The surface covered by the binder combines strands, loops and a short stretch of helix. It belongs to a DUF4189 domain-containing protein from Mycobacterium, and the binder is a nanobody with three variable loops, CDR1 to CDR3.

Target sequence, possibly one domain of the protein: MTTTFRRRASLAVAGLATAAALTGVFSPRAVAIGNGPLPELPIPPPIRYGAIAVAPDSAAAKTRNHRTRASAESAALKKCGVTGCTVLSSFTQCGAVAHDGITLQGGTGPTRAAAEDDALTRLGGGRIITWACN

Starting nanobody: QVQLVESGGGLVQAGGSLRLSCVVSGSEFFIRAVGWYRQAPGKQRELVAAIGSLGTTYYVDSVKGRFTISKDNAKKTVYLQMNSLKPEDTADYFCNLSKRFSSLDGVWGQGTQVTVSS

In silico complex, binder last:
Amino acid sequence: MTTTFRRRASLAVAGLATAAALTGVFSPRAVAIGNGPLPELPIPPPIRYGAIAVAPDSAAAKTRNHRTRASAESAALKKCGVTGCTVLSSFTQCGAVAHDGITLQGGTGPTRAAAEDDALTRLGGGRIITWACN
Amino acid sequence: QVQLVESGGGLVQAGGSLRLSCVVSGSEFFIRAVGWYRQAPGKQRELVAAIGSLGTTYYVDSVKGRFTISKDNAKKTVYLQMNSLKPEDTADYFCNLSKRFSSLDGVWGQGTQVTVSS
Repeated sequence: MTTTFRRRASLAVAGLATAAALTGVFSPRAVAIGNGPLPELPIPPPIRYGAIAVAPDSAAAKTRNHRTRASAESAALKKCGVTGCTVLSSFTQCGAVAHDGITLQGGTGPTRAAAEDDALTRLGGGRIITWACN
Repeated sequence: QVQLVESGGGLVQAGGSLRLSCVVSGSEFFIRAVGWYRQAPGKQRELVAAIGSLGTTYYVDSVKGRFTISKDNAKKTVYLQMNSLKPEDTADYFCNLSKRFSSLDGVWGQGTQVTVSS
């Protein structure tokens, strides 16, 4: 994806003067007013959120591609569906959960491998029980 | 914030029983270990029993067969059932929430006193 930045030179008014009924005296407003076309800034992709919730028996529920962090987490808890379900990873790219027989630990990262490594490093060992990516 | 509240301590005769409770606020209860520790006067705080996030238990040798640790996920509570109590079990008992057994870094409760009379 090529990133092109352009600055509008100056055009402050077109949206106001509308109106419409005045088309007879000017060119199309979008073109003739100010220093040129609209900004050329690329629209960044919208941020998406996912979450992993884990039940006390190690069953996992995962959500991906939610528009907000809260929605991803709430949906993961709902899918998990039992007392003690806990969100262990809340991610924009990838998430993972590790377990060592004593505690659970989540991780995140830009890739599956990075998220898994993050979870294992934070836990200090153990094994991956689940992962998800948006 | 995570808070731990102990209860159930008191005075009991040797051979008696007590059940301690540790109520944990918040969802960290489900993913961390909970340990019961004790500290007798003039001694260092020591681990007594612990329970992992998925129910694995540990006991020090001096309490095996007499003490039982358990948890109730619905109440976010960890119990220490203490049977066949001896005067040497006299101590302040504390619960701790941490990533590992025998960790001093976790969140502590305020403690509950257990006194075992002969």

Residues are numbered sequentially along each chain, without an antibody numbering scheme. All structures and binding effects here are computed, and experiments might tell a different story. Each mutant is made from, and compared with, the current lead, the best design so far. Swaps always refer to the binder.

## Mutant 1: Leu54Arg

The starting design has no reliably predicted placement on the target, so Leu54 in CDR2 has no known partners. Replacing it with a long, positive arginine ranks worse. The placement stays uncertain, and the starting design remains the lead.

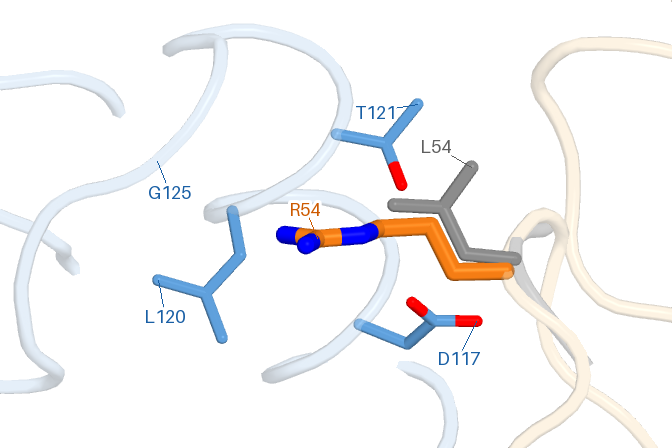
Leu54Arg with target Asp117, Leu120 and Thr121, the old binder overlaid on the new pose; close-ups show old side chains gray, new ones orange and target residues blue. Each close-up shows one of several predicted models, with close polar atoms joined by dashes; the discussion ignores those that don't recur across predictions.

## Mutant 2: Ser53Thr

Neighboring Ser53, also without assigned contacts, becomes threonine, which keeps the hydroxyl and adds a methyl branch. The swap is predicted to diminish binding, and no trustworthy complex emerges.

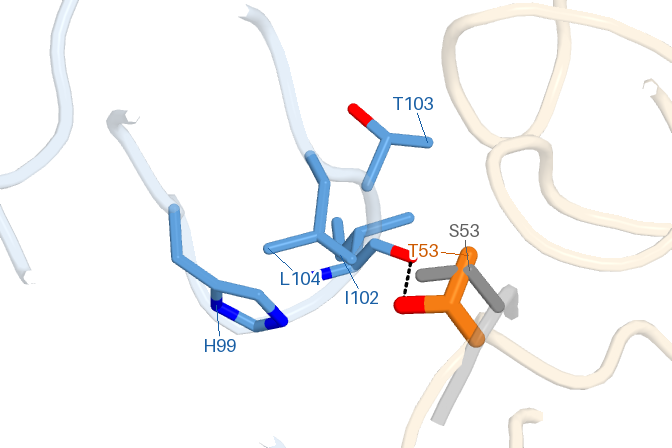
Ser53Thr with target His99, Ile102, Thr103 and Leu104.

## Mutant 3: Ala33His

In CDR1, small Ala33, whose partners are unknown, gives way to a polar histidine ring. This mutant ranks worse. With its position unresolved, we cannot tell whether size or polarity is responsible.

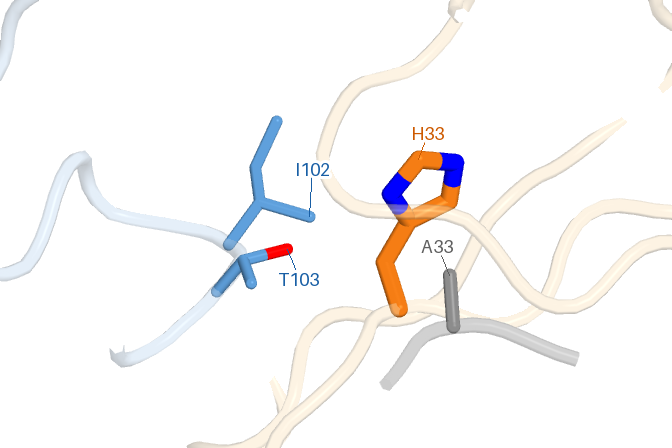
Ala33His with target Ile102 and Thr103.

## Mutant 4: Phe30Ser

Phe30 in CDR1 has no established contacts either. Exchanging its aromatic ring for a small hydroxyl side chain is predicted to diminish binding. The docking remains uncertain, though losing nonpolar surface is a plausible cost.

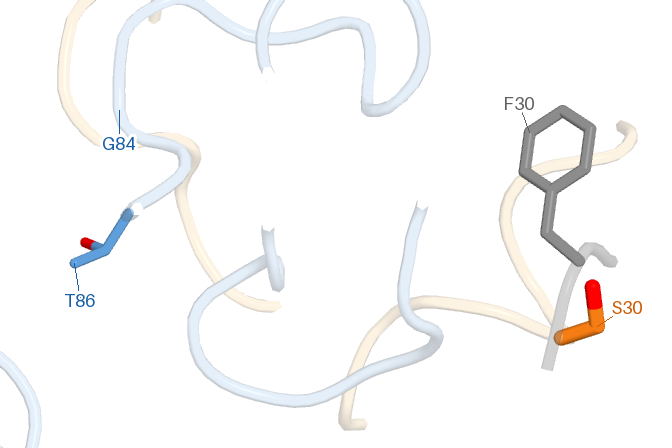
Phe30Ser with target Gly84 and Thr86.

## Mutant 5: Arg32Ile

This swap turns CDR1's Arg32, also unplaced, from charged and flexible to branched and hydrophobic. It ranks worse, and there are no dependable contacts to explain why.

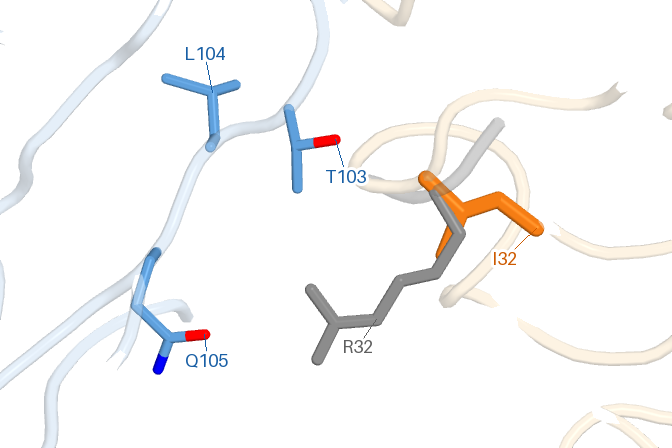
Arg32Ile with target Thr103, Leu104 and Gln105.

## Mutant 6: Phe30Asn

Phe30, still without defined partners, now becomes asparagine. Binding is predicted to diminish and the complex stays unresolved. Like serine, this polar amide may be a poor substitute for the ring.

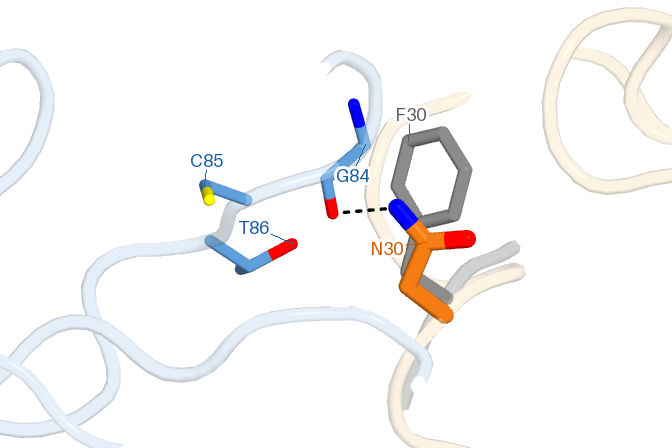
Phe30Asn with target Gly84, Cys85 and Thr86.

## Mutant 7: Ser27Ile, Ser53Val and Lys99Tyr

One residue changes in each CDR, none with known contacts: two serines become branched and nonpolar, and a lysine becomes aromatic. The combination ranks worse. It has no reliable placement, and the three effects cannot be separated.

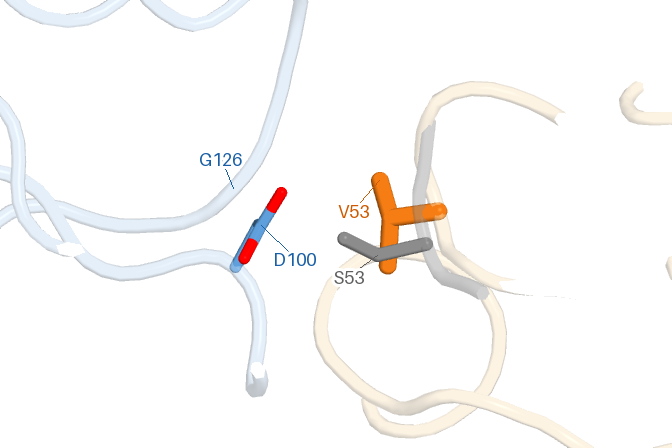
Ser53Val with target Asp100 and Gly126, the old binder overlaid on the new pose.

## Mutant 8: Phe30Gly

Glycine removes the side chain of the still unplaced Phe30 and loosens the backbone. This is predicted to diminish binding, again without a settled complex. Serine, asparagine and glycine together suggest that the large nonpolar ring is useful.

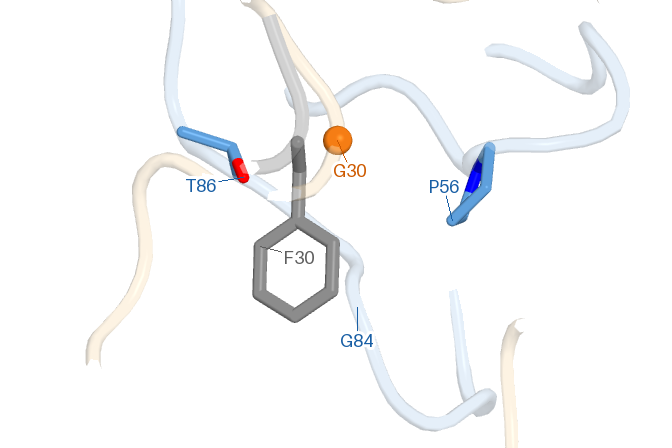
Phe30Gly with target Pro56, Gly84 and Thr86.

## Mutant 9: Leu54Gln

Leu54, its partners still unknown, is exchanged for neutral, polar glutamine. The mutant ranks worse and cannot be placed with confidence. Taken with arginine, this hints that position 54 prefers a nonpolar side chain.

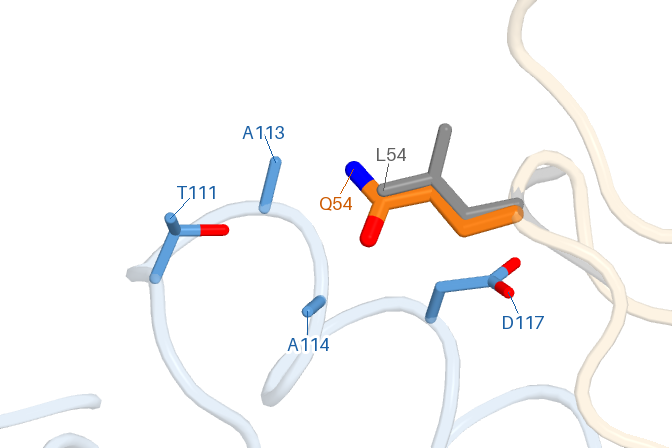
Leu54Gln with target Thr111, Ala113, Ala114 and Asp117, the old binder overlaid on the new pose.

## Mutant 10: Ser53Ala

Ser53, with no assigned contacts, loses its hydroxyl to become alanine. The swap is predicted to boost binding, and this mutant becomes the current lead.

A credible complex now appears. Ala53 forms a backbone-to-backbone hydrogen bond with target Ile102 and rests against target Leu104. A methyl group probably suits this close approach, where a hydroxyl would have to shed water. That reading also fits threonine, which is both polar and bulkier.

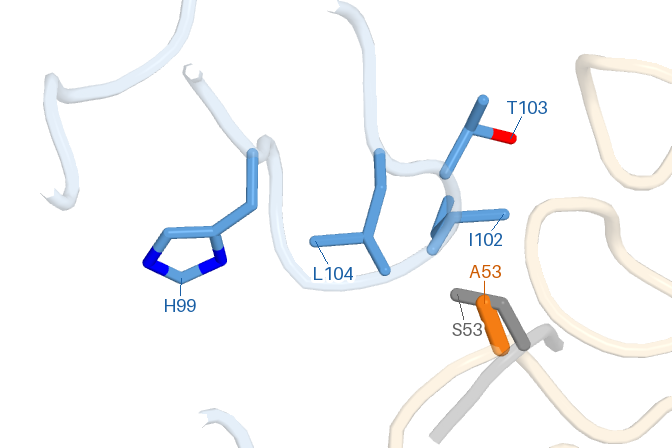
Ser53Ala with target His99, Ile102, Thr103 and Leu104.

## Mutant 11: Phe30Trp, Ala33Pro and Phe101Tyr

In the current lead, Phe30 lies against target Gly84, Ala33 grazes target Ile102 and Thr103, and Phe101 of CDR3 leans on target Ile102. Swapping all three ranks worse, and the defined placement is lost. The larger ring, proline's backbone constraint or the added hydroxyl could each be responsible.

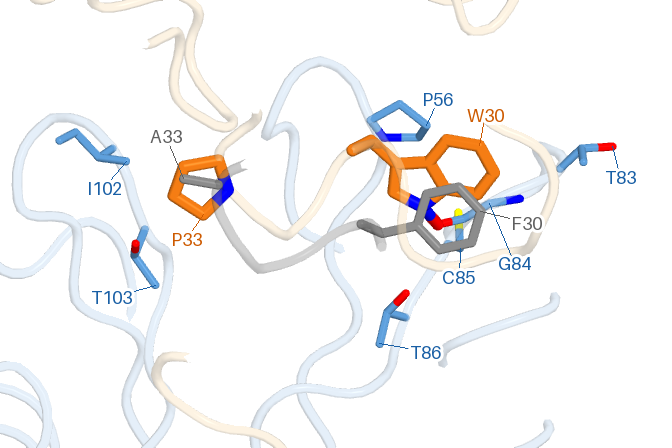
Phe30Trp and Ala33Pro with target Pro56, Gly84, Ile102 and Thr103.

## Mutant 12: Leu54Met

Leu54 sits against target Ser58, His99 and Leu104. Methionine, similarly nonpolar but unbranched, ranks better and gives the new lead, which keeps Ala53.

Met54 retains target His99 and Leu104 but not Ser58. Binder Phe30 gains target Pro56, while binder Asn73 loses that partner and Ala53 loses target Leu104. These exchanges do not clearly explain the gain; a flexible hydrophobic chain may simply settle more comfortably.

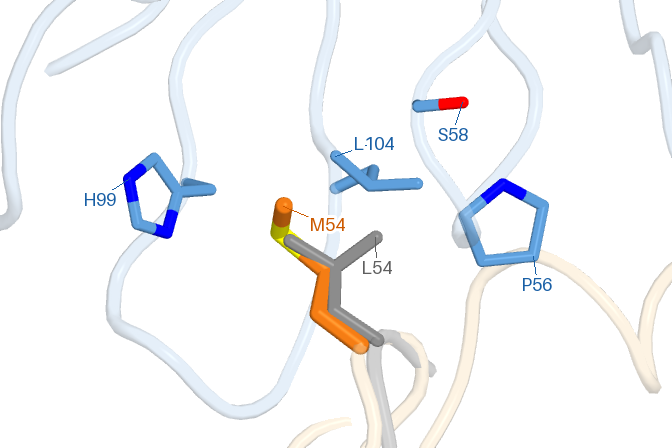
Leu54Met with target Pro56, Ser58, His99 and Leu104.

## Mutant 13: Met54Glu

Met54, in contact with target His99 and Leu104, becomes negatively charged glutamate. This is predicted to diminish binding sharply, and the binder no longer docks convincingly. Burying a carboxylate beside leucine is probably costly, in keeping with the polar swaps tried earlier at this position.

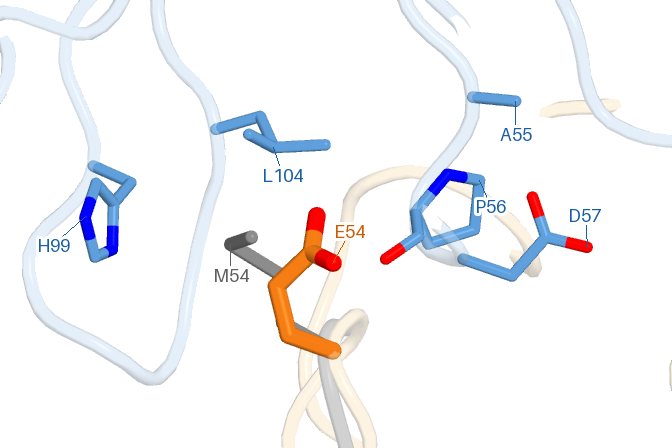
Met54Glu overlaid on the earlier design's pose, with target Pro56, Asp57, His99 and Leu104.

## Mutant 14: Ala33Glu

Ala33 only brushes target Ile102 and Thr103. With glutamate here, the mutant ranks worse.

Glu33 makes fuller contact with target Ile102, but binder Phe101 loses its hold on that residue, and binder Arg100 loses a hydrogen bond to the backbone of target Leu123. A larger polar residue seems to disturb CDR3, which could also apply to histidine. A new contact can cost better ones nearby.

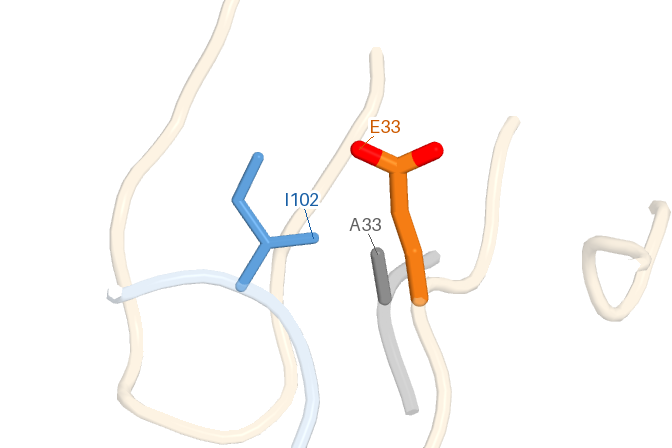
Ala33Glu with target Ile102.

## Mutant 15: Phe30Thr, Ala53Ser and Lys99Leu

Phe30 covers target Pro56, Thr83 and Gly84, while Ala53 and Lys99 use their backbones to hydrogen-bond to target Ile102 and Thr103, respectively. Changing all three ranks far worse and leaves the placement uncertain. Removing the ring and restoring the serine both run against earlier results, but neither can be singled out, and leucine's effect is unknown.

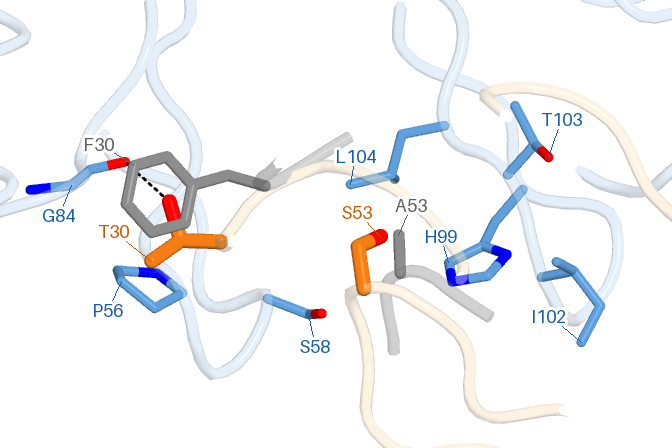
Ala53Ser and Phe30Thr with target Pro56, Gly84, Ile102 and Leu104.

## Mutant 16: Gly52Ser, Ser98Thr and Arg100Gln

Gly52 in CDR2 lightly touches target Gly101 and Ile102. In CDR3, Ser98 skims target Thr103, and Arg100 hydrogen-bonds to the backbone of target Leu123. Together the swaps are predicted to diminish binding greatly, and no reliable complex remains. Added bulk at two close approaches, or the lost positive charge, might account for it.

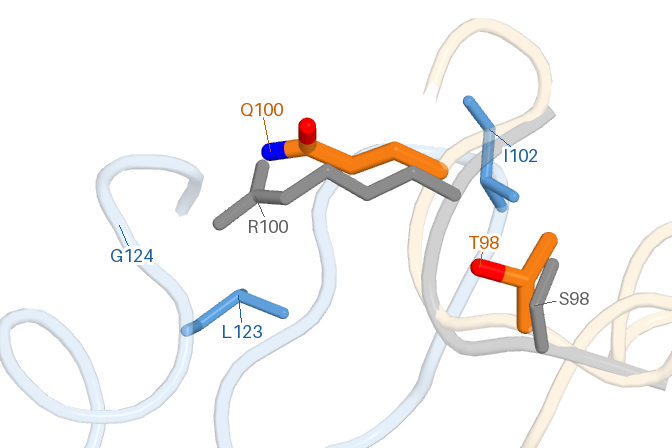
Arg100Gln and Ser98Thr with target Ile102, Leu123 and Gly124.

## Mutant 17: Arg32Tyr, Thr56Val and Arg100Glu

Arg32 has glancing contact with target Ile102 and Thr103. Thr56 in CDR2 and Arg100 hydrogen-bond to the backbones of target Gly101 and Leu123, respectively. The triple mutant ranks worse.

The binder shifts: Tyr32 lies on target Thr103, Val56 rests on target Gly101, and Glu100 just reaches target Ile102 and Thr103. Both hydrogen bonds are gone, as neither new side chain at 56 or 100 is a donor. That is a plausible cost, although no swap is isolated.

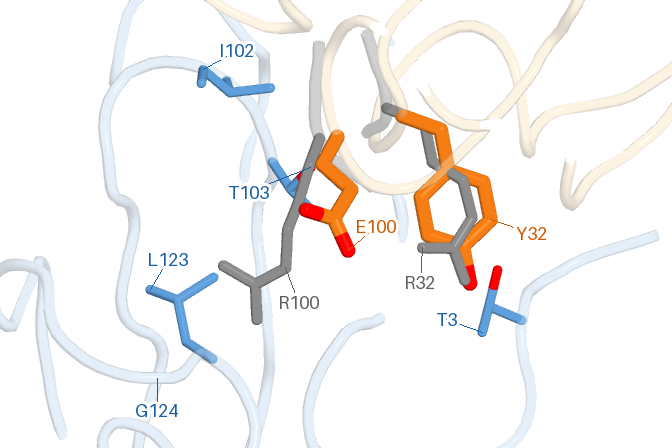
Arg100Glu and Arg32Tyr with target Ile102, Thr103, Leu123 and Gly124.

## Mutant 18: Ile31Thr, Lys99Phe and Arg100Lys

Ile31 in CDR1 nestles against target Thr86, Leu88 and Leu104, with a backbone-to-backbone hydrogen bond to the last. Lys99 bonds through its backbone to target Thr103, and Arg100 to the backbone of target Leu123. These swaps are predicted to boost binding greatly, and all three enter the lead.

Thr31 preserves isoleucine's contacts. Phe99 keeps the backbone bond and lays its ring against target Thr103 and Leu123. Lys100 keeps its hydrogen bond, adds side-chain contact with target Leu123, and forms a salt bridge with target Asp100. Binder Met54 also reaches target Pro56. The extra nonpolar contact and the charge pair probably help, but the credit belongs to the set.

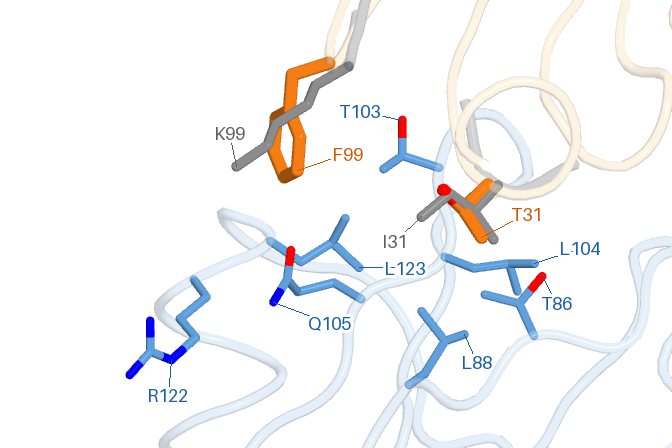
Ile31Thr and Lys99Phe with target Thr86, Leu88, Thr103, Leu104 and Leu123.

## The resulting design and its interface

Mutant 18 is the best design overall, carrying Ile31Thr, Ser53Ala, Leu54Met, Lys99Phe and Arg100Lys. It ranks far better than the start, and its interface is predicted with confidence.

Final nanobody: QVQLVESGGGLVQAGGSLRLSCVVSGSEFFTRAVGWYRQAPGKQRELVAAIGAMGTTYYVDSVKGRFTISKDNAKKTVYLQMNSLKPEDTADYFCNLSFKFSSLDGVWGQGTQVTVSS

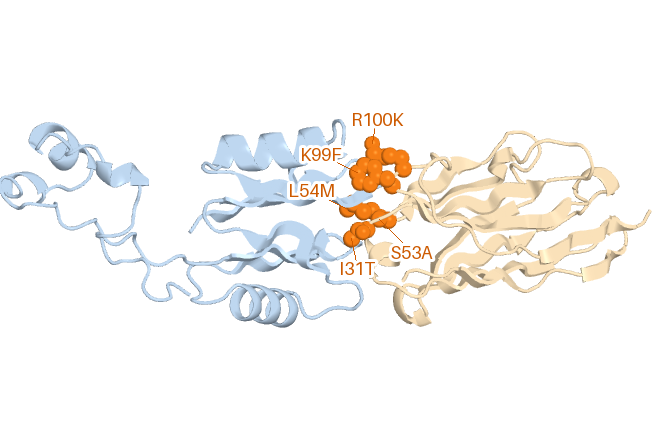
The final complex, with the target pale blue, the binder pale orange and side chains that differ from the start as orange spheres.

The predictions favor a binder that hydrogen-bonds along the target's stretch from Gly101 to Leu104. The backbones of binder residues 53, 99 and 31 engage target Ile102, Thr103 and Leu104, respectively, and binder Thr56 bonds to the backbone of target Gly101.

Around these bonds, they favor a small nonpolar alanine at binder position 53, a flexible hydrophobic methionine at 54 against target Pro56 and His99, and phenylalanine at 30 over target Pro56 and Gly84. Binder Thr31 sits among target Thr86, Leu88 and Leu104, and binder Phe101 covers target Ile102. Near target Leu123, the favored pairing is an aromatic ring at binder 99 and a positive lysine at 100 that reaches target Asp100, though these were tested only together with Thr31.

The predictions disfavor polar or charged residues at binder position 54, hydroxyl side chains at 53, small or polar replacements at 30, and larger polar residues at 33. More tentatively, since the evidence comes from combined swaps, they argue against giving up the hydrogen-bond donor at 56 or the positive charge at 100.